# Mutating a minibinder against a pyridoxamine 5'-phosphate oxidase family protein

The target, a pyridoxamine 5'-phosphate oxidase family protein from a Chloroflexota bacterium, or possibly one domain of it: MTSPRAGRPHMPGYGIATGQEGILPWEWAQKRLENTRNYFVVSSRPDGRPHVMPVWALWLDGLLWFSTARTSTKARNLLANPQISVAVEHGDEAVILEGTAIVEEDHDVLEPVWAAYKAKYEWDVTGESMFFVTPRLVFAFIESSEQFAATATRWRFL

The starting design, a minibinder of 67 residues: MLTKEERKAYKKAFTEELEEVKGSKLNSDKNMRELLKKAIKLLDEGDDSDEALEIYKRAWIAILQRQ

Co-folded model of the target and the binder:
Amino acid sequence: MTSPRAGRPHMPGYGIATGQEGILPWEWAQKRLENTRNYFVVSSRPDGRPHVMPVWALWLDGLLWFSTARTSTKARNLLANPQISVAVEHGDEAVILEGTAIVEEDHDVLEPVWAAYKAKYEWDVTGESMFFVTPRLVFAFIESSEQFAATATRWRFL
Amino acid sequence: MLTKEERKAYKKAFTEELEEVKGSKLNSDKNMRELLKKAIKLLDEGDDSDEALEIYKRAWIAILQRQ
């Protein structure tokens, strides 16, 4: 898996650094995506009202995997409009992912995902389809007066 | 420490969800039934230990994931 292109978020007036110095390595974001227990998934209802719910999720091979009932509001929203935003639960070292969520139903693809999900949460979803999120943009911010402007980072995926 | 009203509300919600997943053959729903039965038992016993509170929290999160 190739690394995404690192740069700066567009936040005029916040003093965000313009150079490469201080850009967080992609590994920094990946560790937080891996090690977070609860994530907030944001989807769009048909009328445009946002829907936000906590989920358990697994960061594996550059994708974020989560399980939810197919009748859930988030699942219905994402089946109609796959645009999704996901935030790790920690606001002081924020990692925010924007991308698309698609249902995976191929059991050969899901086998290692089910195993890792069970290991992470002690919750067995074997045999069930799952959503995977393909990132387009990831943002990171550190809540620190000394680090915020210098380290604010945006990663872009093709 | 749950109040009497919180215990009543928790038990109602957990019992309703247990009914929703009754008979399902999905592994996740089997996990749900096991967790909800344990939570209801602890609520009936009036258990306010840190361990019980964590189980109630886990039950709520599992329910929310189905929403």
């Amino acid at each position: 898996m190739t690394s995404p292109r690192a740069g700066r978020p567009h936040m005029p007036g916040y003093g965000i650094a313009t150079g490469q110095e201080g850009i967080l390595p992609w590994e920094w974001a990946q560790k937080r995506l891996e090690n977070t227990r609860n994530y907030f998934v944001v989807s769009s209802r048909p009328d445009g009202r946002p829907h936000v719910m906590p989920v358990w999720a697994l960061w594996l091979d550059g994708l974020l995997w989560f399980s939810t009932a197919r009748t859930s509001t988030k699942a219905r929203n994402l089946l109609a409009n796959p645009q999704i935003s996901v935030a790790v639960e920690h606001g002081d070292e924020a990692v925010i992912l924007e991308g698309t969520a698609i249902v995976e139903e191929d059991h050969d693809v899901l086998e290692p995902v089910w195993a890792a999900y069970k290991a992470k949460y002690e919750w067995d979803v074997t045999g069930e389809s799952m959503f995977f999120v393909t990132p387009r943009l990831v943002f990171a911010f550190i809540e620190s007066s000394e680090q915020f402007a210098a380290t604010a980072t945006r990663w872009r995926f093709l | 420490m749950l109040t009497k009203e919180e215990r009543k509300a928790y038990k109602k919600a957990f019992t309703e969800e247990l009914e929703e997943v009754k008979g399902s053959k999905l592994n996740s729903d089997k996990n749900m039934r096991e967790l909800l039965k344990k939570a209801i038992k602890l609520l009936d016993e009036g258990d306010d230990s840190d361990e019980a509170l964590e189980i109630y929290k886990r039950a709520w999160i599992a329910i929310l994931q189905r929403q």

The site on the target includes a strand bearing Met53, Pro54 and Val55, a helix bearing Thr73 and Lys74, and loops that present Arg37, Trp56, Trp123, Asp124 and Glu128. The binder's second helix lies along the Trp123 loop, while its third runs past Trp56 and the strand, ending near Thr73.

All structures and outcomes here are computed rather than measured, so real binding may differ. Each variant introduces mutations into the parent sequence, meaning the best binder so far.

Variant 1. Aspartate in place of Arg58 is a large gain for predicted binding. On the binder's third helix, the arginine hydrogen-bonds to the backbone of target Tyr121 but holds a positive charge near target Arg37. Aspartate forms a salt bridge with Arg37 and rests against target Trp56, while binder Ile61 and Ala62 gain packing. Turning repulsion into attraction probably lets the helix settle closer. This variant becomes the parent sequence.

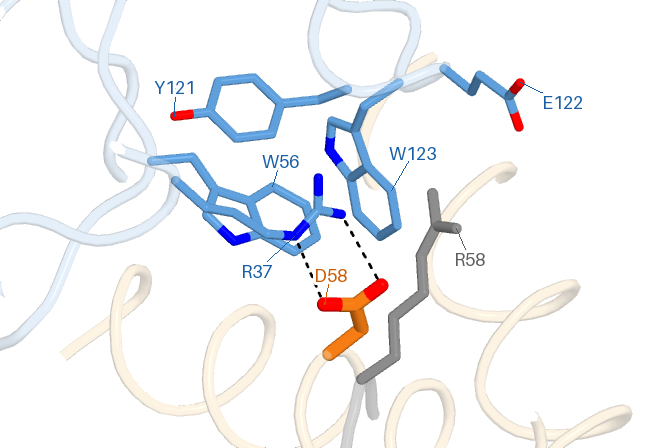
Aspartate in place of Arg58, with the old side chain in gray, the new one in orange, and target residues including Arg37, Trp56 and Tyr121 in blue. In every panel, a dashed line is a polar contact in that particular model; only those that persist from model to model count as bonds in the text.

Variant 2. With glutamate in place of Leu26, the binder is predicted to associate less readily than the parent sequence. The leucine, in the loop before the second helix, leans on target Glu128. Glutamate brings a second negative charge to that spot, so repulsion is the likely cost. Leu26 stays.

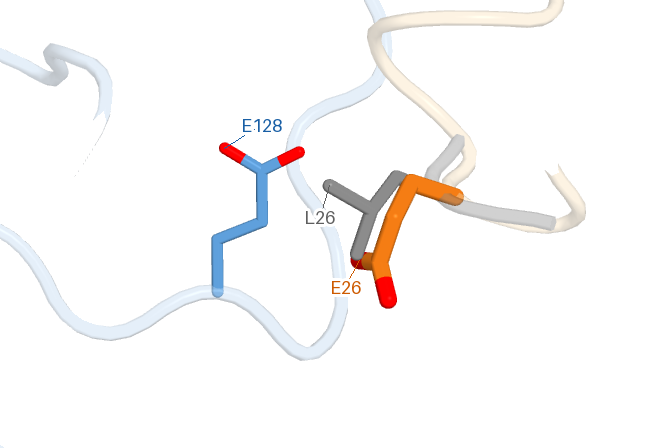
Glutamate in place of Leu26, beside target Glu128.

Variant 3. Carrying phenylalanine in place of Leu26, the binder is expected to attach about as firmly as before. The ring only grazes target Glu128, and binder Ser28 loses its backbone hydrogen bond to that residue. Binder Asn27 trades a hydrogen bond with target Thr126 for one with Asp124. These small shifts seem to add up to little, and the mutation is not kept.

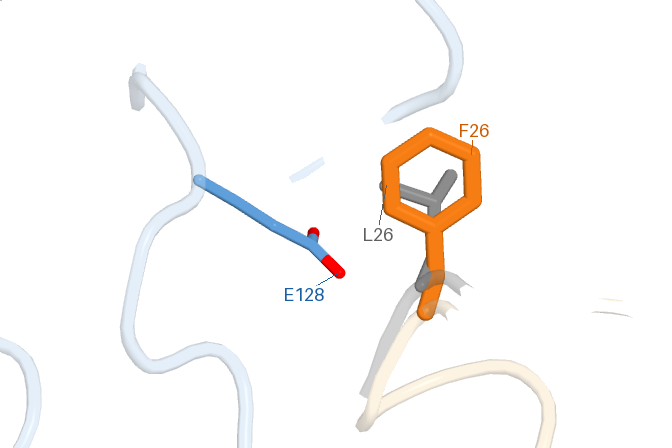
Phenylalanine in place of Leu26, beside target Glu128.

Variant 4. With methionine in place of Ile61, the modelled interaction is weaker than that of the parent sequence. Isoleucine fits against target Asn38, Pro54 and Trp56, whereas methionine merely brushes Asn38. Binder Asp58 also loses its salt bridge, and both it and Ala62 come off Trp56. The compact, branched isoleucine may seat the third helix as a flexible chain cannot, and it stays.

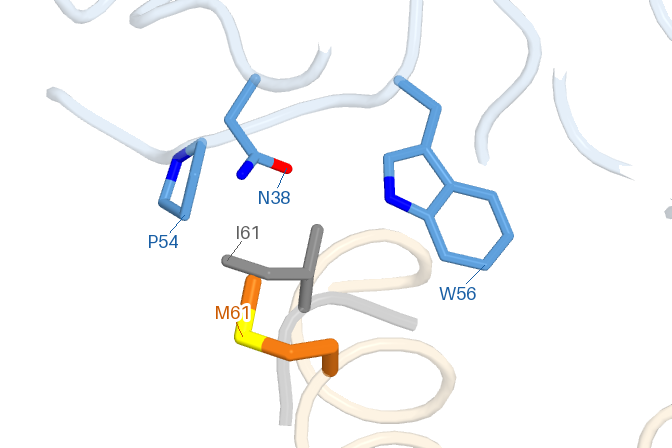
Methionine in place of Ile61, with target Asn38, Pro54 and Trp56.

Variant 5. With leucine in place of Gln67, computed binding is worse. The binder's last residue uses its backbone to hydrogen-bond with target Thr73 and Lys74. With leucine, only faint contacts remain there, and binder Ala62 loses its packing against target Trp56. Leucine has the same backbone groups, so the effect is presumably indirect. Gln67 is retained.

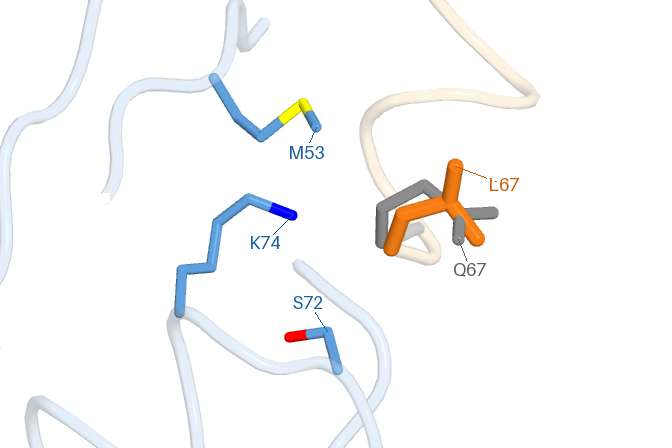
Leucine in place of Gln67, near target Met53, Ser72 and Lys74.

Variant 6. Engineered into the parent sequence, valine in place of Leu64, serine in place of Arg66 and valine in place of Gln67 greatly loosen predicted binding. In the parent, Leu64 covers target Met53 and Pro54, Arg66 makes only light contact, and Gln67 bonds to target Thr73 and Lys74. The variant cannot be placed reliably on the target, so its contacts are unknown and no single mutation can be blamed. None is kept.

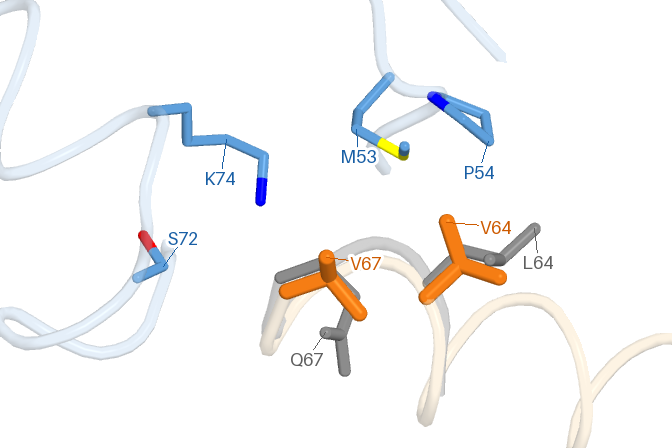
Valines in place of Leu64 and Gln67, with target Met53, Pro54, Ser72 and Lys74.

Variant 7. Serine in place of Asn31 is a gain for modelled binding. On the second helix, both side chains touch target Trp123 and hydrogen-bond to the backbone of Asp124, although serine no longer packs against Asp124. The shorter residue may make the same bond with less crowding, but the contacts do not establish this. Ser31 joins the parent sequence.

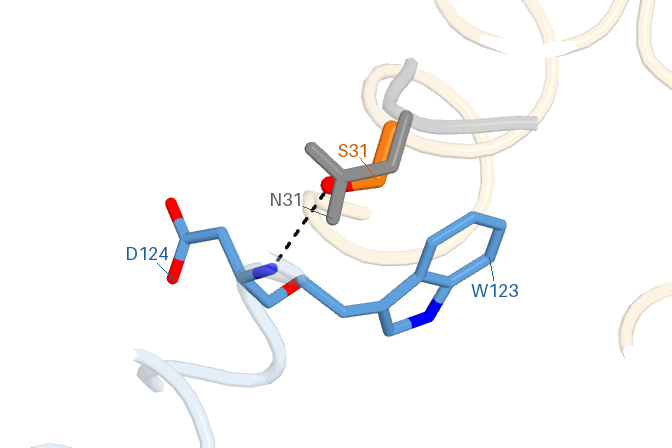
Serine in place of Asn31, beside target Trp123 and Asp124.

Variant 8. With arginine in place of Asp58, leucine in place of Ala62 and threonine in place of Arg66, the binder is predicted to associate far less readily. No dependable bound arrangement emerges. Arginine removes the acidic partner of target Arg37, reversing the gain of variant 1, and leucine may be too large for alanine's space against target Trp56 and Trp123. Their shares and threonine's cannot be separated, and the parent sequence stands.

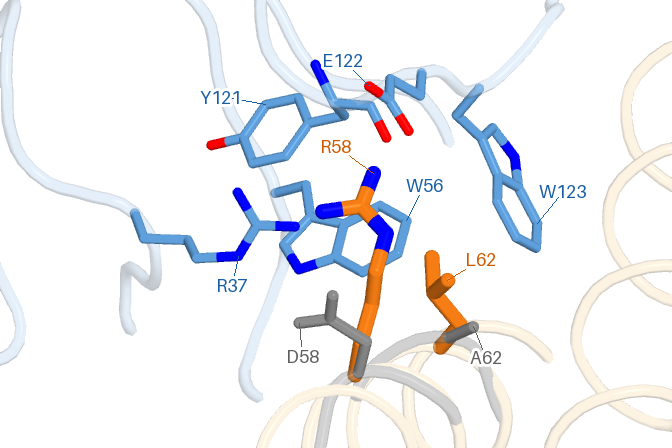
Arginine in place of Asp58 and leucine in place of Ala62, laid onto the earlier design's pose near target Arg37, Trp56 and Trp123.

Variant 9. Carrying leucine in place of Arg66, the binder is expected to attach with about equal firmness. At the end of the third helix, either side chain just skims target Thr68, Ala69, Ser72 and Lys74, which suggests that the positive charge contributes little. The parent sequence is unchanged.

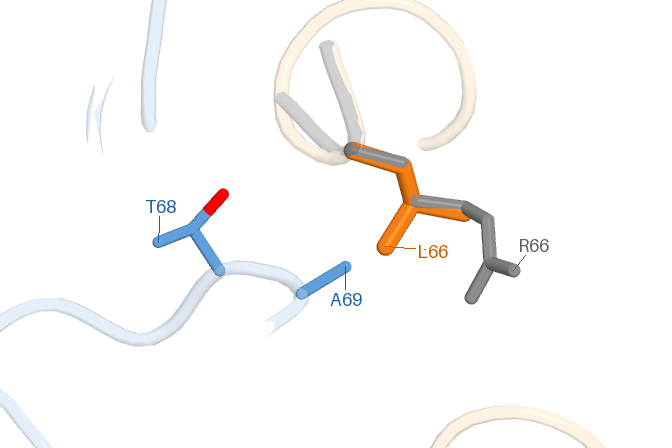
Leucine in place of Arg66, near target Thr68 and Ala69.

Variant 10. With arginine in place of Ser28, the computed interaction is weaker than that of the parent sequence. Serine, early in the second helix, hydrogen-bonds to target Glu128 through both backbone and side chain. Arginine substitutes packing and a salt bridge, and keeps the backbone bond to target Asp124. However, binder Asn27 loses its bond to Glu128 and binder Leu64 leaves target Met53. In this setting the salt bridge apparently fails to cover the losses, and the mutation is set aside.

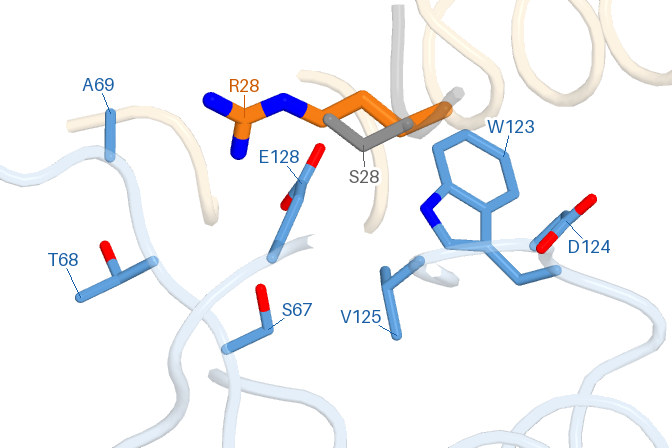
Arginine in place of Ser28, with target Trp123, Asp124 and Glu128.

Variant 11. Introduced together, tyrosine in place of Leu64, tyrosine in place of Arg66 and leucine in place of Gln67 greatly loosen predicted binding. Tyr64 still covers target Met53 and Pro54, Tyr66 hardly engages, and Leu67 keeps a backbone bond to target Thr73. Binder Gln65, though, loses its packing against target Val55 and its hydrogen bond to Trp56, gaining a backbone bond to Ala69. The new residues may collectively displace this glutamine. None is carried forward.

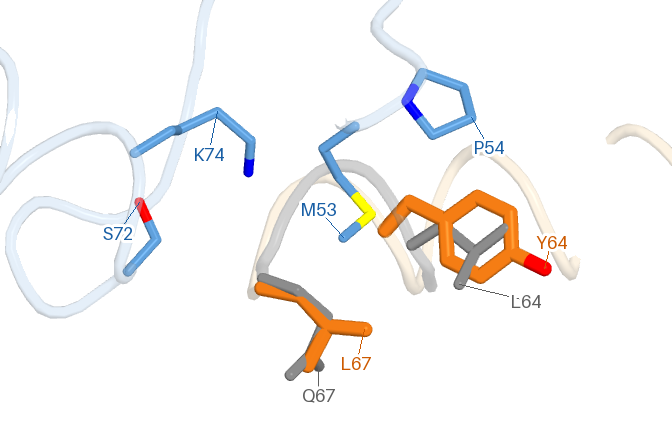
Tyrosine in place of Leu64 and leucine in place of Gln67, with target Met53, Pro54, Ser72 and Lys74.

Variant 12. Glutamate in place of Gln65 is a large loss for predicted binding. The glutamine lies against target Val55 and Trp56 and hydrogen-bonds to the Trp56 backbone. Glutamate keeps most contacts, but neither it nor binder Ala62 packs against Trp56. Since the two side chains are so alike in shape, the likely penalty is drawing a charge out of water into a sheltered spot. Gln65 stays.

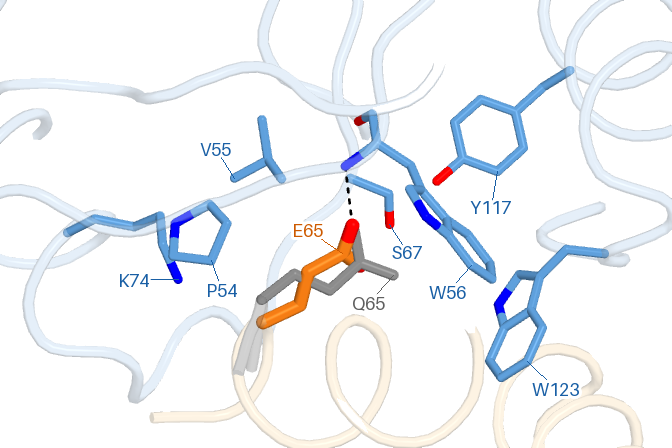
Glutamate in place of Gln65, among target Val55, Trp56, Lys74 and Tyr117.

Variant 13. With glutamate in place of Asp58, the binder is predicted to associate far less readily. The salt bridge to target Arg37 and the packing against Trp56 both survive. Yet binder Lys57 loses its salt bridge to target Glu89, and binder Ile61 loses contact with target Asn38. The extra methylene may shift the helix, suggesting that length matters as well as charge. Asp58 stays.

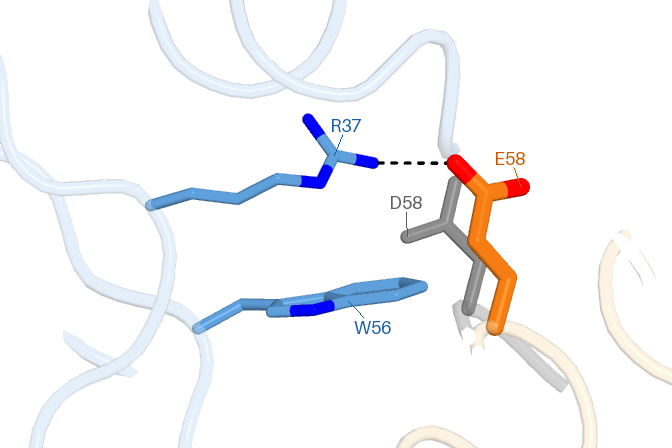
Glutamate in place of Asp58, beside target Arg37 and Trp56.

Variant 14. Carrying isoleucine in place of Leu26, asparagine in place of Asp58 and glycine in place of Ala62, the binder is expected to attach much less firmly. Isoleucine still meets target Glu128, but asparagine reduces the salt bridge with target Arg37 to a hydrogen bond, and glycine gives up nearly all packing against target Trp56 and Trp123. Binder Lys57 again parts from target Glu89. Lost charge and lost packing could both contribute, and all three mutations are dropped.

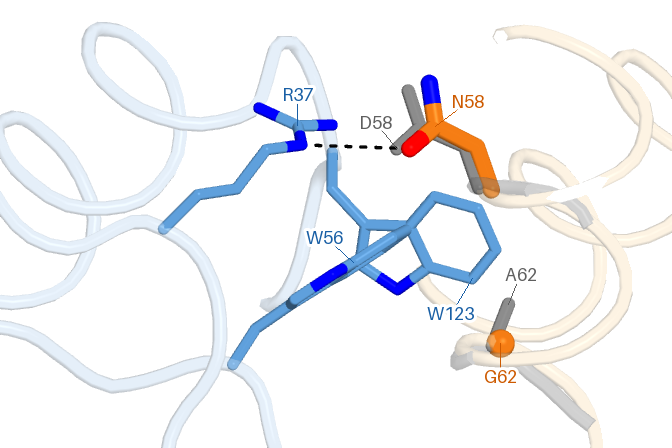
Asparagine in place of Asp58 and glycine in place of Ala62, with target Arg37, Trp56 and Trp123.

Variant 15. With phenylalanine in place of Leu35, computed binding is essentially unaffected. Both side chains reach from the second helix to target Trp123. There appears to be room for the ring, but it finds no new partner here, and the parent sequence is unchanged.

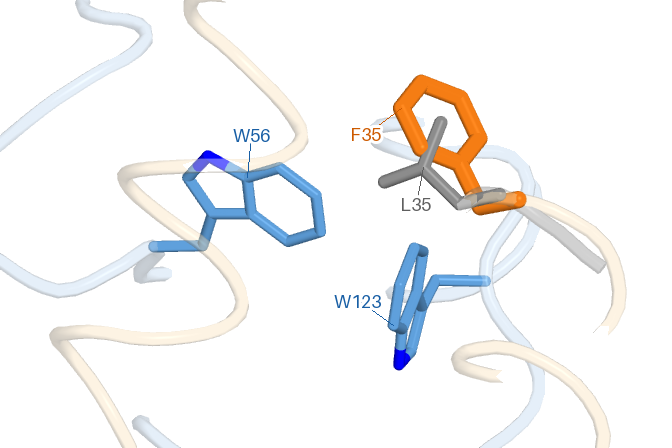
Phenylalanine in place of Leu35, near target Trp56 and Trp123.

Variant 16. Engineered into the parent sequence, arginine in place of Ser28, phenylalanine in place of Leu35 and leucine in place of Arg66 tighten predicted binding. Arg28 lies against target Trp123 while bridging to Glu128, Phe35 reaches target Trp56 and Glu122 as well as Trp123, and Leu66 settles onto target Thr68 and Ala69. Some contacts go, including the bond from binder Gln67 to target Thr73, which gives way to one with Lys74. Singly these mutations are neutral or harmful, so their benefit seems to depend on combining them. All three enter the parent sequence.

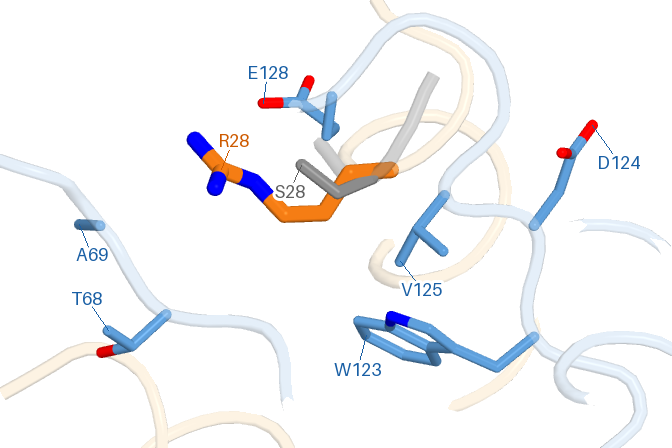
Arginine in place of Ser28, with target residues including Trp123, Asp124 and Glu128.

Variant 17. Phenylalanine in place of Leu26, tryptophan in place of Phe35 and phenylalanine in place of Ile61 are together a large loss for modelled binding. In the parent, Leu26 has no consistent target contact, while Phe35 and Ile61 both press on target Trp56. Larger rings might overcrowd that area, but without a trustworthy structure for the variant this remains a guess. None is kept.

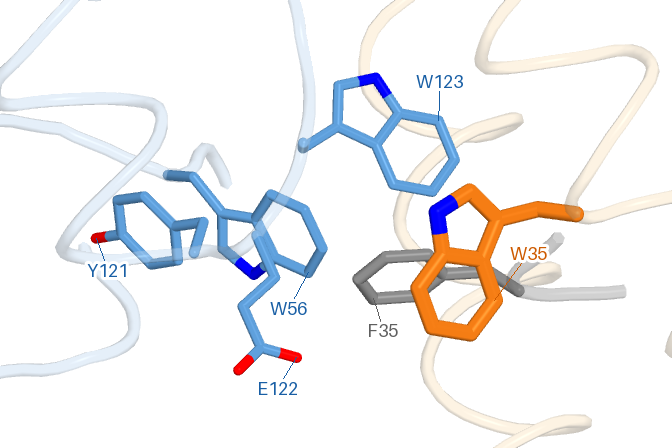
Tryptophan in place of Phe35, with target Trp56, Tyr121, Glu122 and Trp123.

Variant 18. With glycine in place of Ser31, the predicted interaction is weaker than that of the parent sequence. Glycine has no hydroxyl to bond with the backbone of target Asp124 and scarcely reaches Trp123. Binder Phe35 and Ala62 also lose some packing, although Arg28 gains contacts. The missing bond and glycine's tendency to destabilize helices are both plausible causes. Ser31 stays.

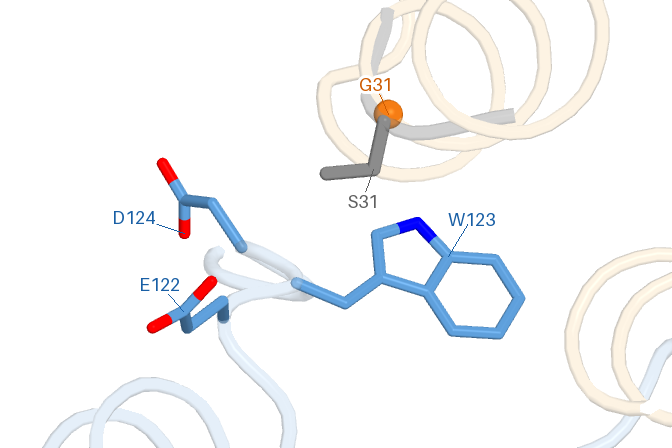
Glycine in place of Ser31, near target Glu122, Trp123 and Asp124.

The best design overall is variant 16, which differs from the start by Arg28, Ser31, Phe35, Asp58 and Leu66. It is predicted to bind far better than the starting design, and its interface is modelled with confidence.

Its sequence: MLTKEERKAYKKAFTEELEEVKGSKLNRDKSMREFLKKAIKLLDEGDDSDEALEIYKDAWIAILQLQ

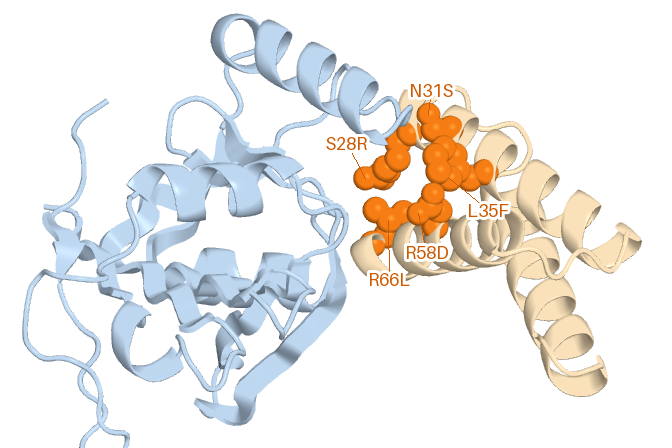
The whole final complex, with the target in pale blue, the binder in pale orange and the side chains that differ from the start as orange spheres.

On the binder's third helix, the predictions favor a short acidic side chain at position 58, facing target Arg37, alongside Lys57 paired with target Glu89. They favor branched Ile61 against target Pro54 and Trp56, and neutral, polar Gln65 against target Val55 and Trp56. The best design also keeps small Ala62 against the two target tryptophans and Leu64 over the strand, though neither is mutated alone. At the tail, glutamine is preferred to leucine.

On the second helix, the predictions favor surrounding target Trp123, with hydrophobic residues at positions 32 and 35 and a small hydrogen-bonding serine at 31. Arginine at 28, bridging to target Glu128, helps when it arrives with Phe35 and Leu66 but hurts alone, so a mutation is worth judging in more than one background.

The predictions argue against like charges facing target Arg37 or Glu128, a longer acid at binder position 58, methionine at 61, a negative charge at 65 and glycine at 31. Adding several bulky rings at once also fares poorly, as does replacing several residues together at the binder's C-terminal end.